# Tuning an antibody against Fusobacterium acylphosphatase

A tyrosine on a loop of Fusobacterium acylphosphatase offers a binder both a ring to lean on and a hydroxyl for hydrogen bonding. Our starting antibody Fv covers it, along with a nearby helix and neighboring loops.

Target: MKTYHYIVSGKVQGVGYRFCVGYKLKKLEMRGIIRNLDSGDVEIYLQGEEKKIKDCERYIKLGSPYGKVSNIKKEIVDIKEFSKFNIEY

Starting antibody: VH: QVQLQESGPGLVKPSETLSLTCTVSGFSITKSGLHWVRQAPGKGLEWLGVIFWVEMPFYNTPFTSRLTISVDTSKNQFSLKLSSVTAADTAVYYCARATSAGLLHWGQGTLVTVSS VL: EIVLTQSPDFQSVTPKEKVTITCRASQSVRKNLHWYQQKPDQSPKLLIKHATTLESGIPSRFSGSGSGTDFTLTINSLEAEDAATYYCQQRINYPLTFGQGTKLEIK

Computed backbone of the complex, before any changes:
Amino acid sequence: MKTYHYIVSGKVQGVGYRFCVGYKLKKLEMRGIIRNLDSGDVEIYLQGEEKKIKDCERYIKLGSPYGKVSNIKKEIVDIKEFSKFNIEY
Amino acid sequence: QVQLQESGPGLVKPSETLSLTCTVSGFSITKSGLHWVRQAPGKGLEWLGVIFWVEMPFYNTPFTSRLTISVDTSKNQFSLKLSSVTAADTAVYYCARATSAGLLHWGQGTLVTVSS
Amino acid sequence: EIVLTQSPDFQSVTPKEKVTITCRASQSVRKNLHWYQQKPDQSPKLLIKHATTLESGIPSRFSGSGSGTDFTLTINSLEAEDAATYYCQQRINYPLTFGQGTKLEIK
Repeated sequence: MKTYHYIVSGKVQGVGYRFCVGYKLKKLEMRGIIRNLDSGDVEIYLQGEEKKIKDCERYIKLGSPYGKVSNIKKEIVDIKEFSKFNIEY
Repeated sequence: QVQLQESGPGLVKPSETLSLTCTVSGFSITKSGLHWVRQAPGKGLEWLGVIFWVEMPFYNTPFTSRLTISVDTSKNQFSLKLSSVTAADTAVYYCARATSAGLLHWGQGTLVTVSS
Repeated sequence: EIVLTQSPDFQSVTPKEKVTITCRASQSVRKNLHWYQQKPDQSPKLLIKHATTLESGIPSRFSGSGSGTDFTLTINSLEAEDAATYYCQQRINYPLTFGQGTKLEIK
């Protein structure tokens, strides 16, 4: 299963990032998970319609009103399908 | 200079809807996260919820079925509606704006009493 | 939900004393822990952001320390105007949560 994997760096924890981005990704009917990493980064696994990926990536880069994305590492991985988009704590 | 000011009725009857408005100035309401916090008399602070970018609300768990936060950009206002109130909802209600750190800008607070 | 537990709930203090207030989080909040001061009949005021950084305009007698789950607010040489209730708050996870508060009174 083709899955987009993102590691997002910057001021992205404690600023509402996961909730703002997760809201947009759910609204686009995507599947996957978003979570905080111990490094201070945010991790995203994203599955869904290929045509929506550019819009998803715009939101991933935009983040939240009080955050600042400084870097995004992207790769494609093969993992099992998610049934919905989950915001993990 | 950033300012927030709560307004609304000070008395609400049980089972009715509590409605409050926060009027803001000195920042872009459409590019902000806007919070409501309350404090029952003699008690601590309780976070109620936030709305981001006019359209993304997140509510504290006990309030998900009763709370609505909305924005009126034409009036530079955001609002709280809390339905089906009881005496437990008697509190001072604050509107607040976060920065990248904490809740830096607060309104003065307005006391709402729920009583017959 | 992240629970923040403050200690003590209440403390009666003498001016010029050093005062220490603690906040323990039920899980790591890293440095996303903020401190507020609330005087009677006033709105809360942000004192310390990101556990250790004073907000602009806050007197240097206030300081914060900690990371992860254990945090401390310190007032070096307490002044009478510092009589207030102090709250910690985490902002790493929603819902945002506050500690139950620590009330300081002057003897």

That tyrosine is the target's Tyr66. Antibody residues are marked HC (heavy chain) or LC (light chain), unmarked residues belong to the target, and numbering runs sequentially along each chain. All structures and binding effects here are computed, not measured. Each variant is built on the best design so far, called the reference.

1. Q: How does the HC Gly33Asn variant bind compared with the reference? A: It is predicted to bind far more weakly. In CDR-H1, the backbone of HC Gly33 hydrogen-bonds to Tyr66. The variant cannot be placed reliably on the target, perhaps because there is little room here for a side chain. Glycine stays.

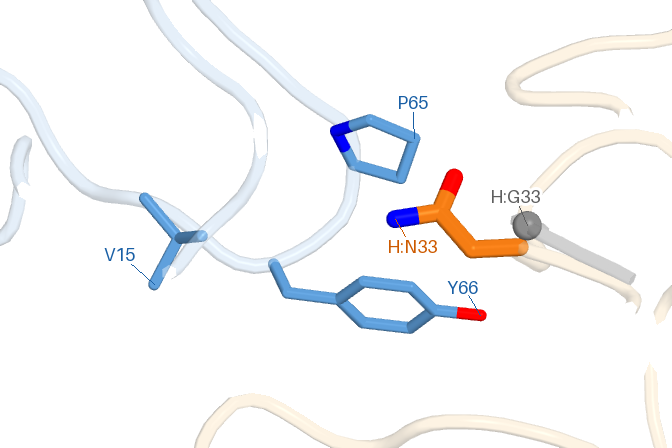
HC Gly33Asn overlaid on the reference pose, with the old residue gray, the new one orange, and target Val15, Pro65 and Tyr66 blue. These views use one predicted model apiece and draw its polar contacts as dashes; the text goes by what most predictions agree on, which may be fewer bonds.

2. Q: True or false: LC Asn32Phe changes binding very little? A: False; predicted binding improves greatly. The CDR-L1 asparagine only grazes Gln13 and Gly14, whereas phenylalanine rests against both. Glycine leaves the target backbone exposed, which plausibly suits a flat ring. Elsewhere, HC Phe58 gains contact with Tyr23, and LC Arg30 loses its hydrogen bond to the Asp38 backbone. This becomes the reference.

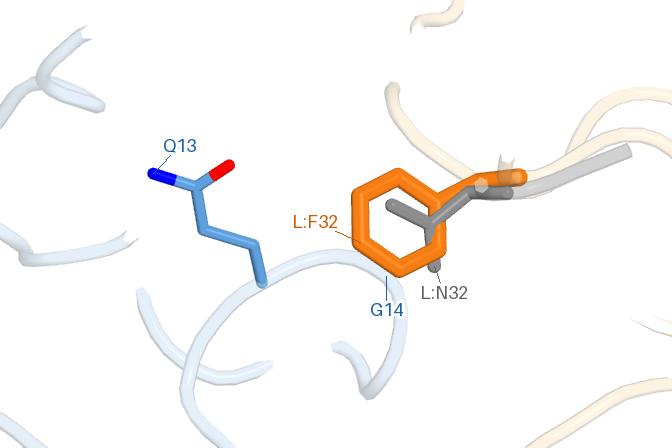
LC Asn32Phe beside target Gln13 and Gly14.

3. Q: Does LC Asn93Ser help, hurt, or make no difference? A: It hurts modelled binding badly. This CDR-L3 asparagine hydrogen-bonds to Arg18 and lies against Tyr89. Serine hardly reaches either, probably because it is shorter, and the contact between HC Phe58 and Tyr23 also disappears. Asparagine is kept.

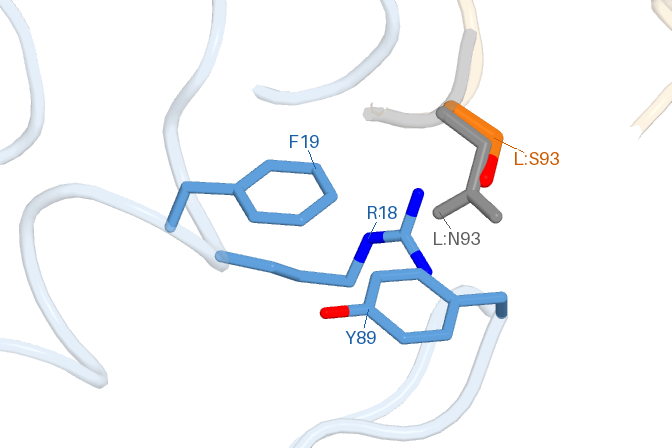
LC Asn93Ser with target Arg18, Phe19 and Tyr89.

4. Q: Would HC Trp53Ile disrupt binding? A: Yes, severe disruption is predicted. The CDR-H2 tryptophan spreads across Cys20 and the stretch from Leu62 to Pro65. With isoleucine, no dependable binding arrangement emerges, suggesting that a compact, branched side chain cannot replace a broad ring here. The reference stands.

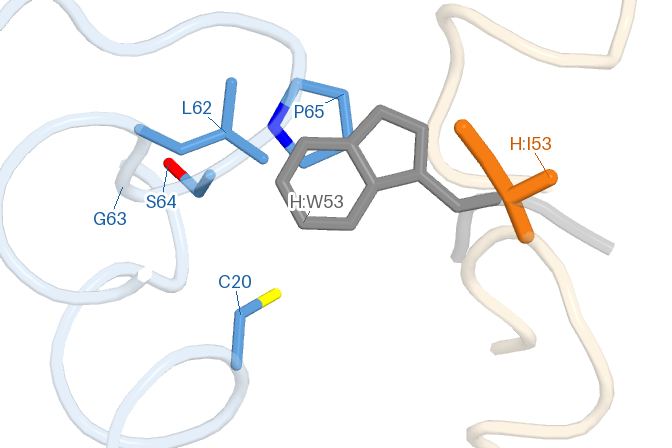
HC Trp53Ile with target Cys20 and Leu62 through Pro65.

5. Q: Would I regret ordering HC Gly33Asp? A: Probably; computed binding gets much worse. Where glycine bonds through its backbone to Tyr66, aspartate leaves the antibody's placement uncertain. Neutral asparagine also fares badly, so crowding or lost backbone flexibility seems a likelier cause than charge alone. The mutation is dropped.

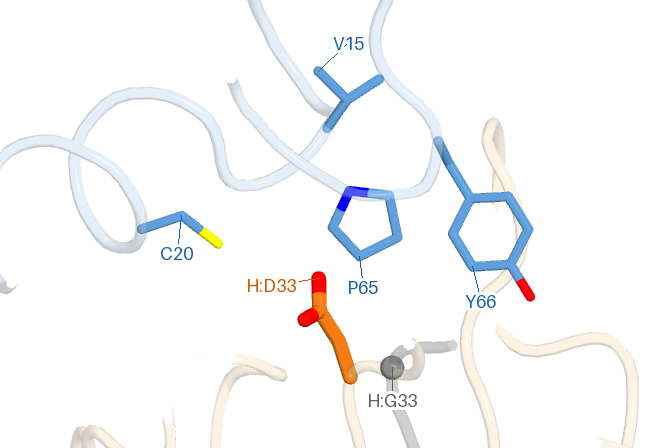
HC Gly33Asp near target Val15, Cys20, Pro65 and Tyr66.

6. Q: How does HC Thr99Leu compare with the reference? A: It is expected to bind more weakly. This CDR-H3 position only brushes Tyr66, whether it holds polar threonine or larger, greasier leucine, so the contacts do not explain the loss. Threonine remains.

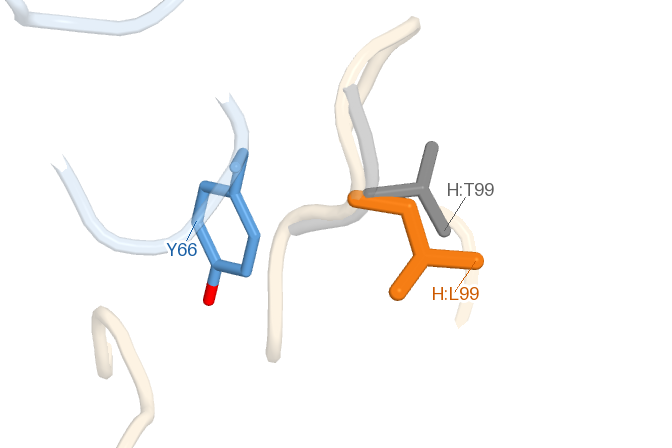
HC Thr99Leu beside target Tyr66.

7. Q: True or false: HC Phe58Tyr leaves binding much the same? A: False; predicted binding deteriorates. The CDR-H2 phenylalanine sits against Phe19 and Tyr23 on the target helix. Tyrosine keeps Phe19 but trades Tyr23 for Tyr89. Meanwhile, HC Phe52 and HC Met56 pick up Phe19, and LC Tyr94 picks up Tyr89. The added hydroxyl may push this cluster into a less favorable arrangement despite the new contacts. Phenylalanine stays.

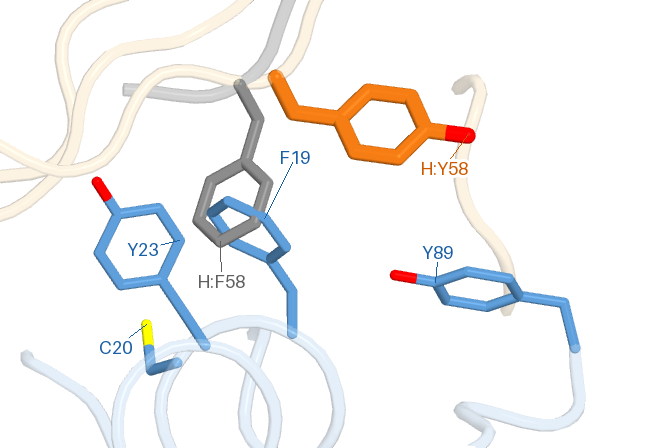
HC Phe58Tyr among target Phe19, Cys20, Tyr23 and Tyr89.

8. Q: Are HC Glu55Trp, HC Ala98Val and LC Ser28Val together helpful, harmful, or neutral? A: Very harmful, by prediction. In the reference, HC Glu55 in CDR-H2 makes a salt bridge with Lys24 and a backbone hydrogen bond to Tyr23. HC Ala98 in CDR-H3 nestles against Tyr66 and bonds to it through the backbone, while LC Ser28 in CDR-L1 has no lasting contact. The variant has no trustworthy pose and is set aside. Lost charge or added bulk could be responsible, but the mutations cannot be separated here.

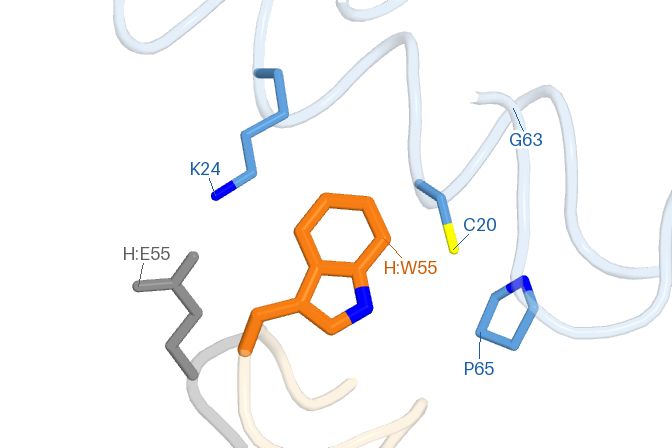
HC Glu55Trp with target Cys20, Lys24, Gly63 and Pro65.

9. Q: Would combining HC Ser32Gly, HC Phe58Leu and HC Ser100Gly disrupt binding? A: Yes, modelled binding falls sharply. HC Ser32 in CDR-H1 skims Pro65 and Tyr66, HC Ser100 in CDR-H3 skims Gly14, Val15 and Tyr66, and HC Phe58 leans on Phe19 and Tyr23. The variant cannot be positioned with confidence. Losing the ring could weaken packing, and the glycines could loosen their loops, but neither effect is isolated. None is carried forward.

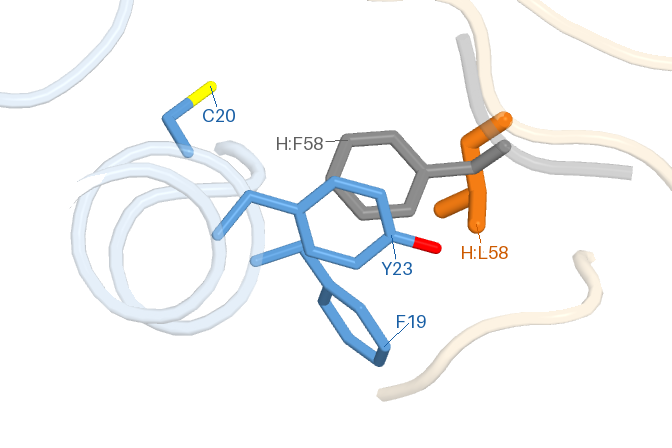
HC Phe58Leu beside target Phe19, Cys20 and Tyr23.

10. Q: Is HC Trp53Tyr an order I'd regret? A: No, it improves predicted binding. Tyrosine gives up tryptophan's packing against Cys20 and Gly63 but still covers Leu62, Ser64 and Pro65, and it adds hydrogen bonds to the backbones of Gly63 and Ser64. A ring with a polar tip seems well matched to this exposed loop backbone. The variant becomes the reference.

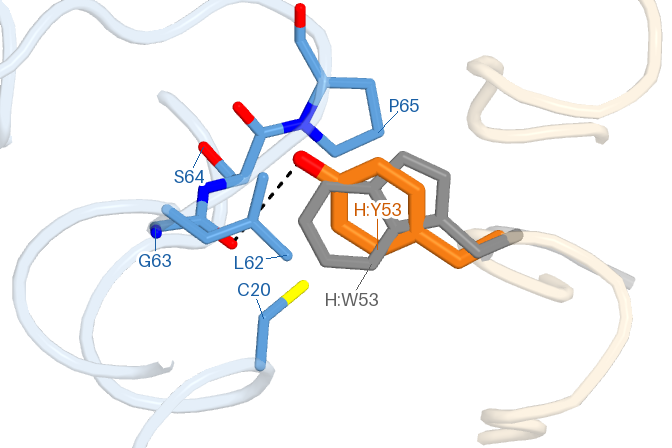
HC Trp53Tyr with target Cys20 and Leu62 through Pro65.

11. Q: How does a variant with HC Ser32Phe, HC Phe52Gly and HC Ala98Gly bind? A: Far more weakly than the reference, according to the prediction. The mutations add bulk to CDR-H1, remove the CDR-H2 ring that covers Cys20 and Pro65, and trim the alanine resting on Tyr66. No convincing complex results, and any of the three could contribute. The reference is unchanged.

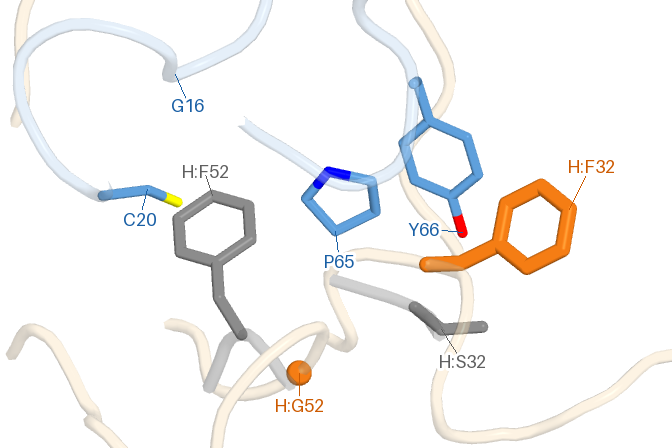
HC Phe52Gly and HC Ser32Phe overlaid on the reference pose, with target Gly16, Cys20, Pro65 and Tyr66.

12. Q: True or false: HC Glu55Trp alone has little effect? A: False; computed binding deteriorates greatly. Glutamate pairs with Lys24 and makes a backbone hydrogen bond to Tyr23, whereas the tryptophan variant finds no reliable pose. A bulky, neutral ring cannot form that salt bridge and may not fit. This mutation could therefore account for variant 8, though that does not clear its companions. Glutamate stays.

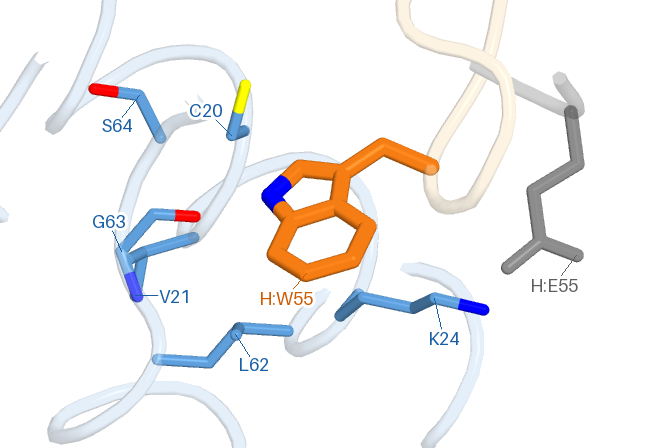
HC Glu55Trp overlaid on the reference pose, near target Cys20, Val21, Lys24 and Leu62 through Ser64.

13. Q: How does HC Tyr53Ala rate: helps, hurts, or neutral? A: It hurts, with a large predicted loss. Alanine makes no stable target contact, giving up both the packing and the hydrogen bonds along Leu62 to Pro65. HC Phe52 and HC Met56 gain Phe19, while HC Phe58 loses Tyr23. As with isoleucine, the missing ring looks important, and tyrosine is retained.

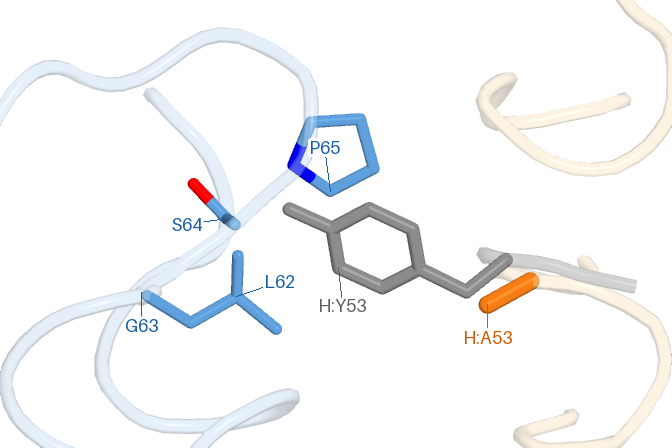
HC Tyr53Ala facing target Leu62, Gly63, Ser64 and Pro65.

14. Q: Would HC Glu55Asp, HC Pro57Thr and LC Asn93Asp together disrupt binding? A: Yes, weaker binding is expected. The shorter HC Asp55 keeps the backbone bond to Tyr23 but loses the Lys24 salt bridge. Also in CDR-H2, HC Thr57 only grazes Tyr23, where proline sits snugly. LC Asp93 keeps Tyr89, loses Phe19 and forms a salt bridge with Arg18, while LC Arg30 forms one with Asp38. The new charge pairs apparently fail to offset the losses, although individual effects are unknown. All three mutations are dropped.

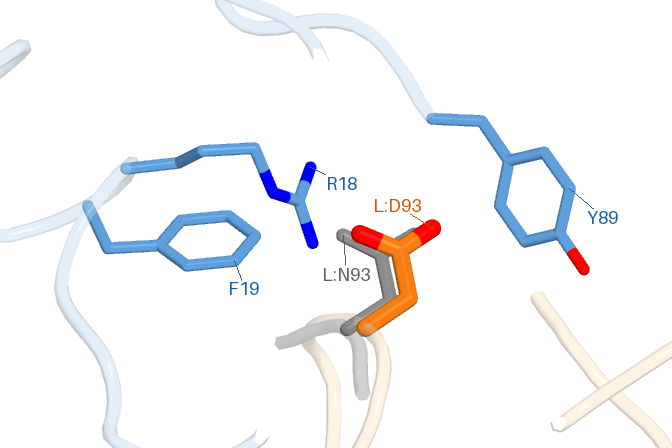
LC Asn93Asp with target Arg18, Phe19 and Tyr89.

15. Q: Would I regret ordering HC Phe52Glu, LC Ser28Gln and LC Ile92Met together? A: No, predicted binding improves greatly. HC Glu52 lies against Cys20 and Pro65, as phenylalanine does. LC Gln28 makes a backbone hydrogen bond to Tyr89, which serine scarcely reaches. In CDR-L3, LC Met92 keeps the backbone bond to Arg18 but gives up packing against Tyr89. Elsewhere, LC Arg91 gains Gly14, and HC Tyr53 loses its bond to Gly63. These modest shifts do not clearly explain so large a gain, and no single mutation can claim it. All three join the reference.

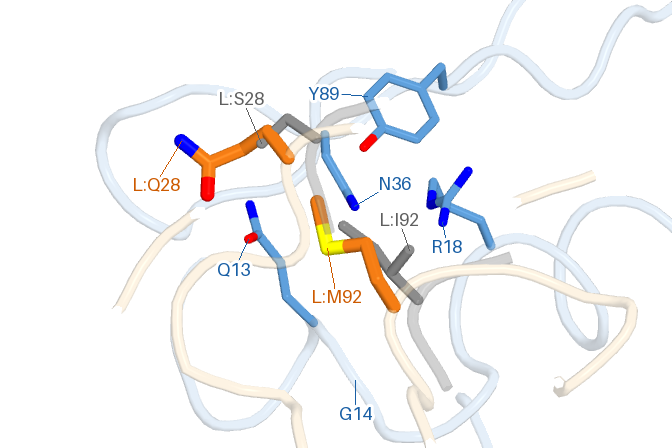
LC Ile92Met and LC Ser28Gln with target Gln13, Gly14, Arg18, Asn36 and Tyr89.

Variant 15 is the best design overall and is predicted to bind far better than the start. It carries HC Phe52Glu, HC Trp53Tyr, LC Ser28Gln, LC Asn32Phe and LC Ile92Met.

Final antibody: VH: QVQLQESGPGLVKPSETLSLTCTVSGFSITKSGLHWVRQAPGKGLEWLGVIEYVEMPFYNTPFTSRLTISVDTSKNQFSLKLSSVTAADTAVYYCARATSAGLLHWGQGTLVTVSS VL: EIVLTQSPDFQSVTPKEKVTITCRASQQVRKFLHWYQQKPDQSPKLLIKHATTLESGIPSRFSGSGSGTDFTLTINSLEAEDAATYYCQQRMNYPLTFGQGTKLEIK

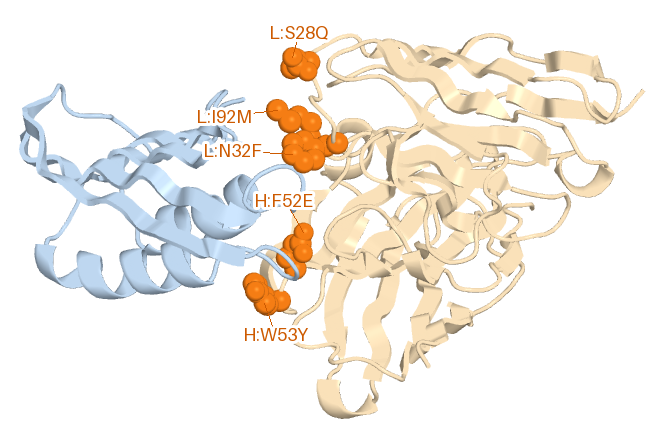
The final complex, with the target pale blue, the antibody pale orange, and side chains that differ from the start as orange spheres.

So what does this target want? The predictions favor aromatic rings against its glycine-containing loops: LC Phe32 on Gln13 and Gly14, and HC Tyr53, with its hydrogen-bonding tip, along Leu62 to Pro65. On the helix, they favor a long acidic side chain at HC 55 facing Lys24, and phenylalanine at HC 58 against Phe19 and Tyr23, with HC Met56 and HC Pro57 packed between them. LC Asn93 appears to have the reach for Arg18 and Tyr89. HC Glu52, LC Gln28 and LC Met92 are supported only as a set.

Near Tyr66, which HC Arg97 holds in the final model, the predictions favor keeping HC Gly33 and HC Thr99. They disfavor losing the ring at HC 53, putting tryptophan at HC 55, adding a hydroxyl at HC 58 and shortening LC 93.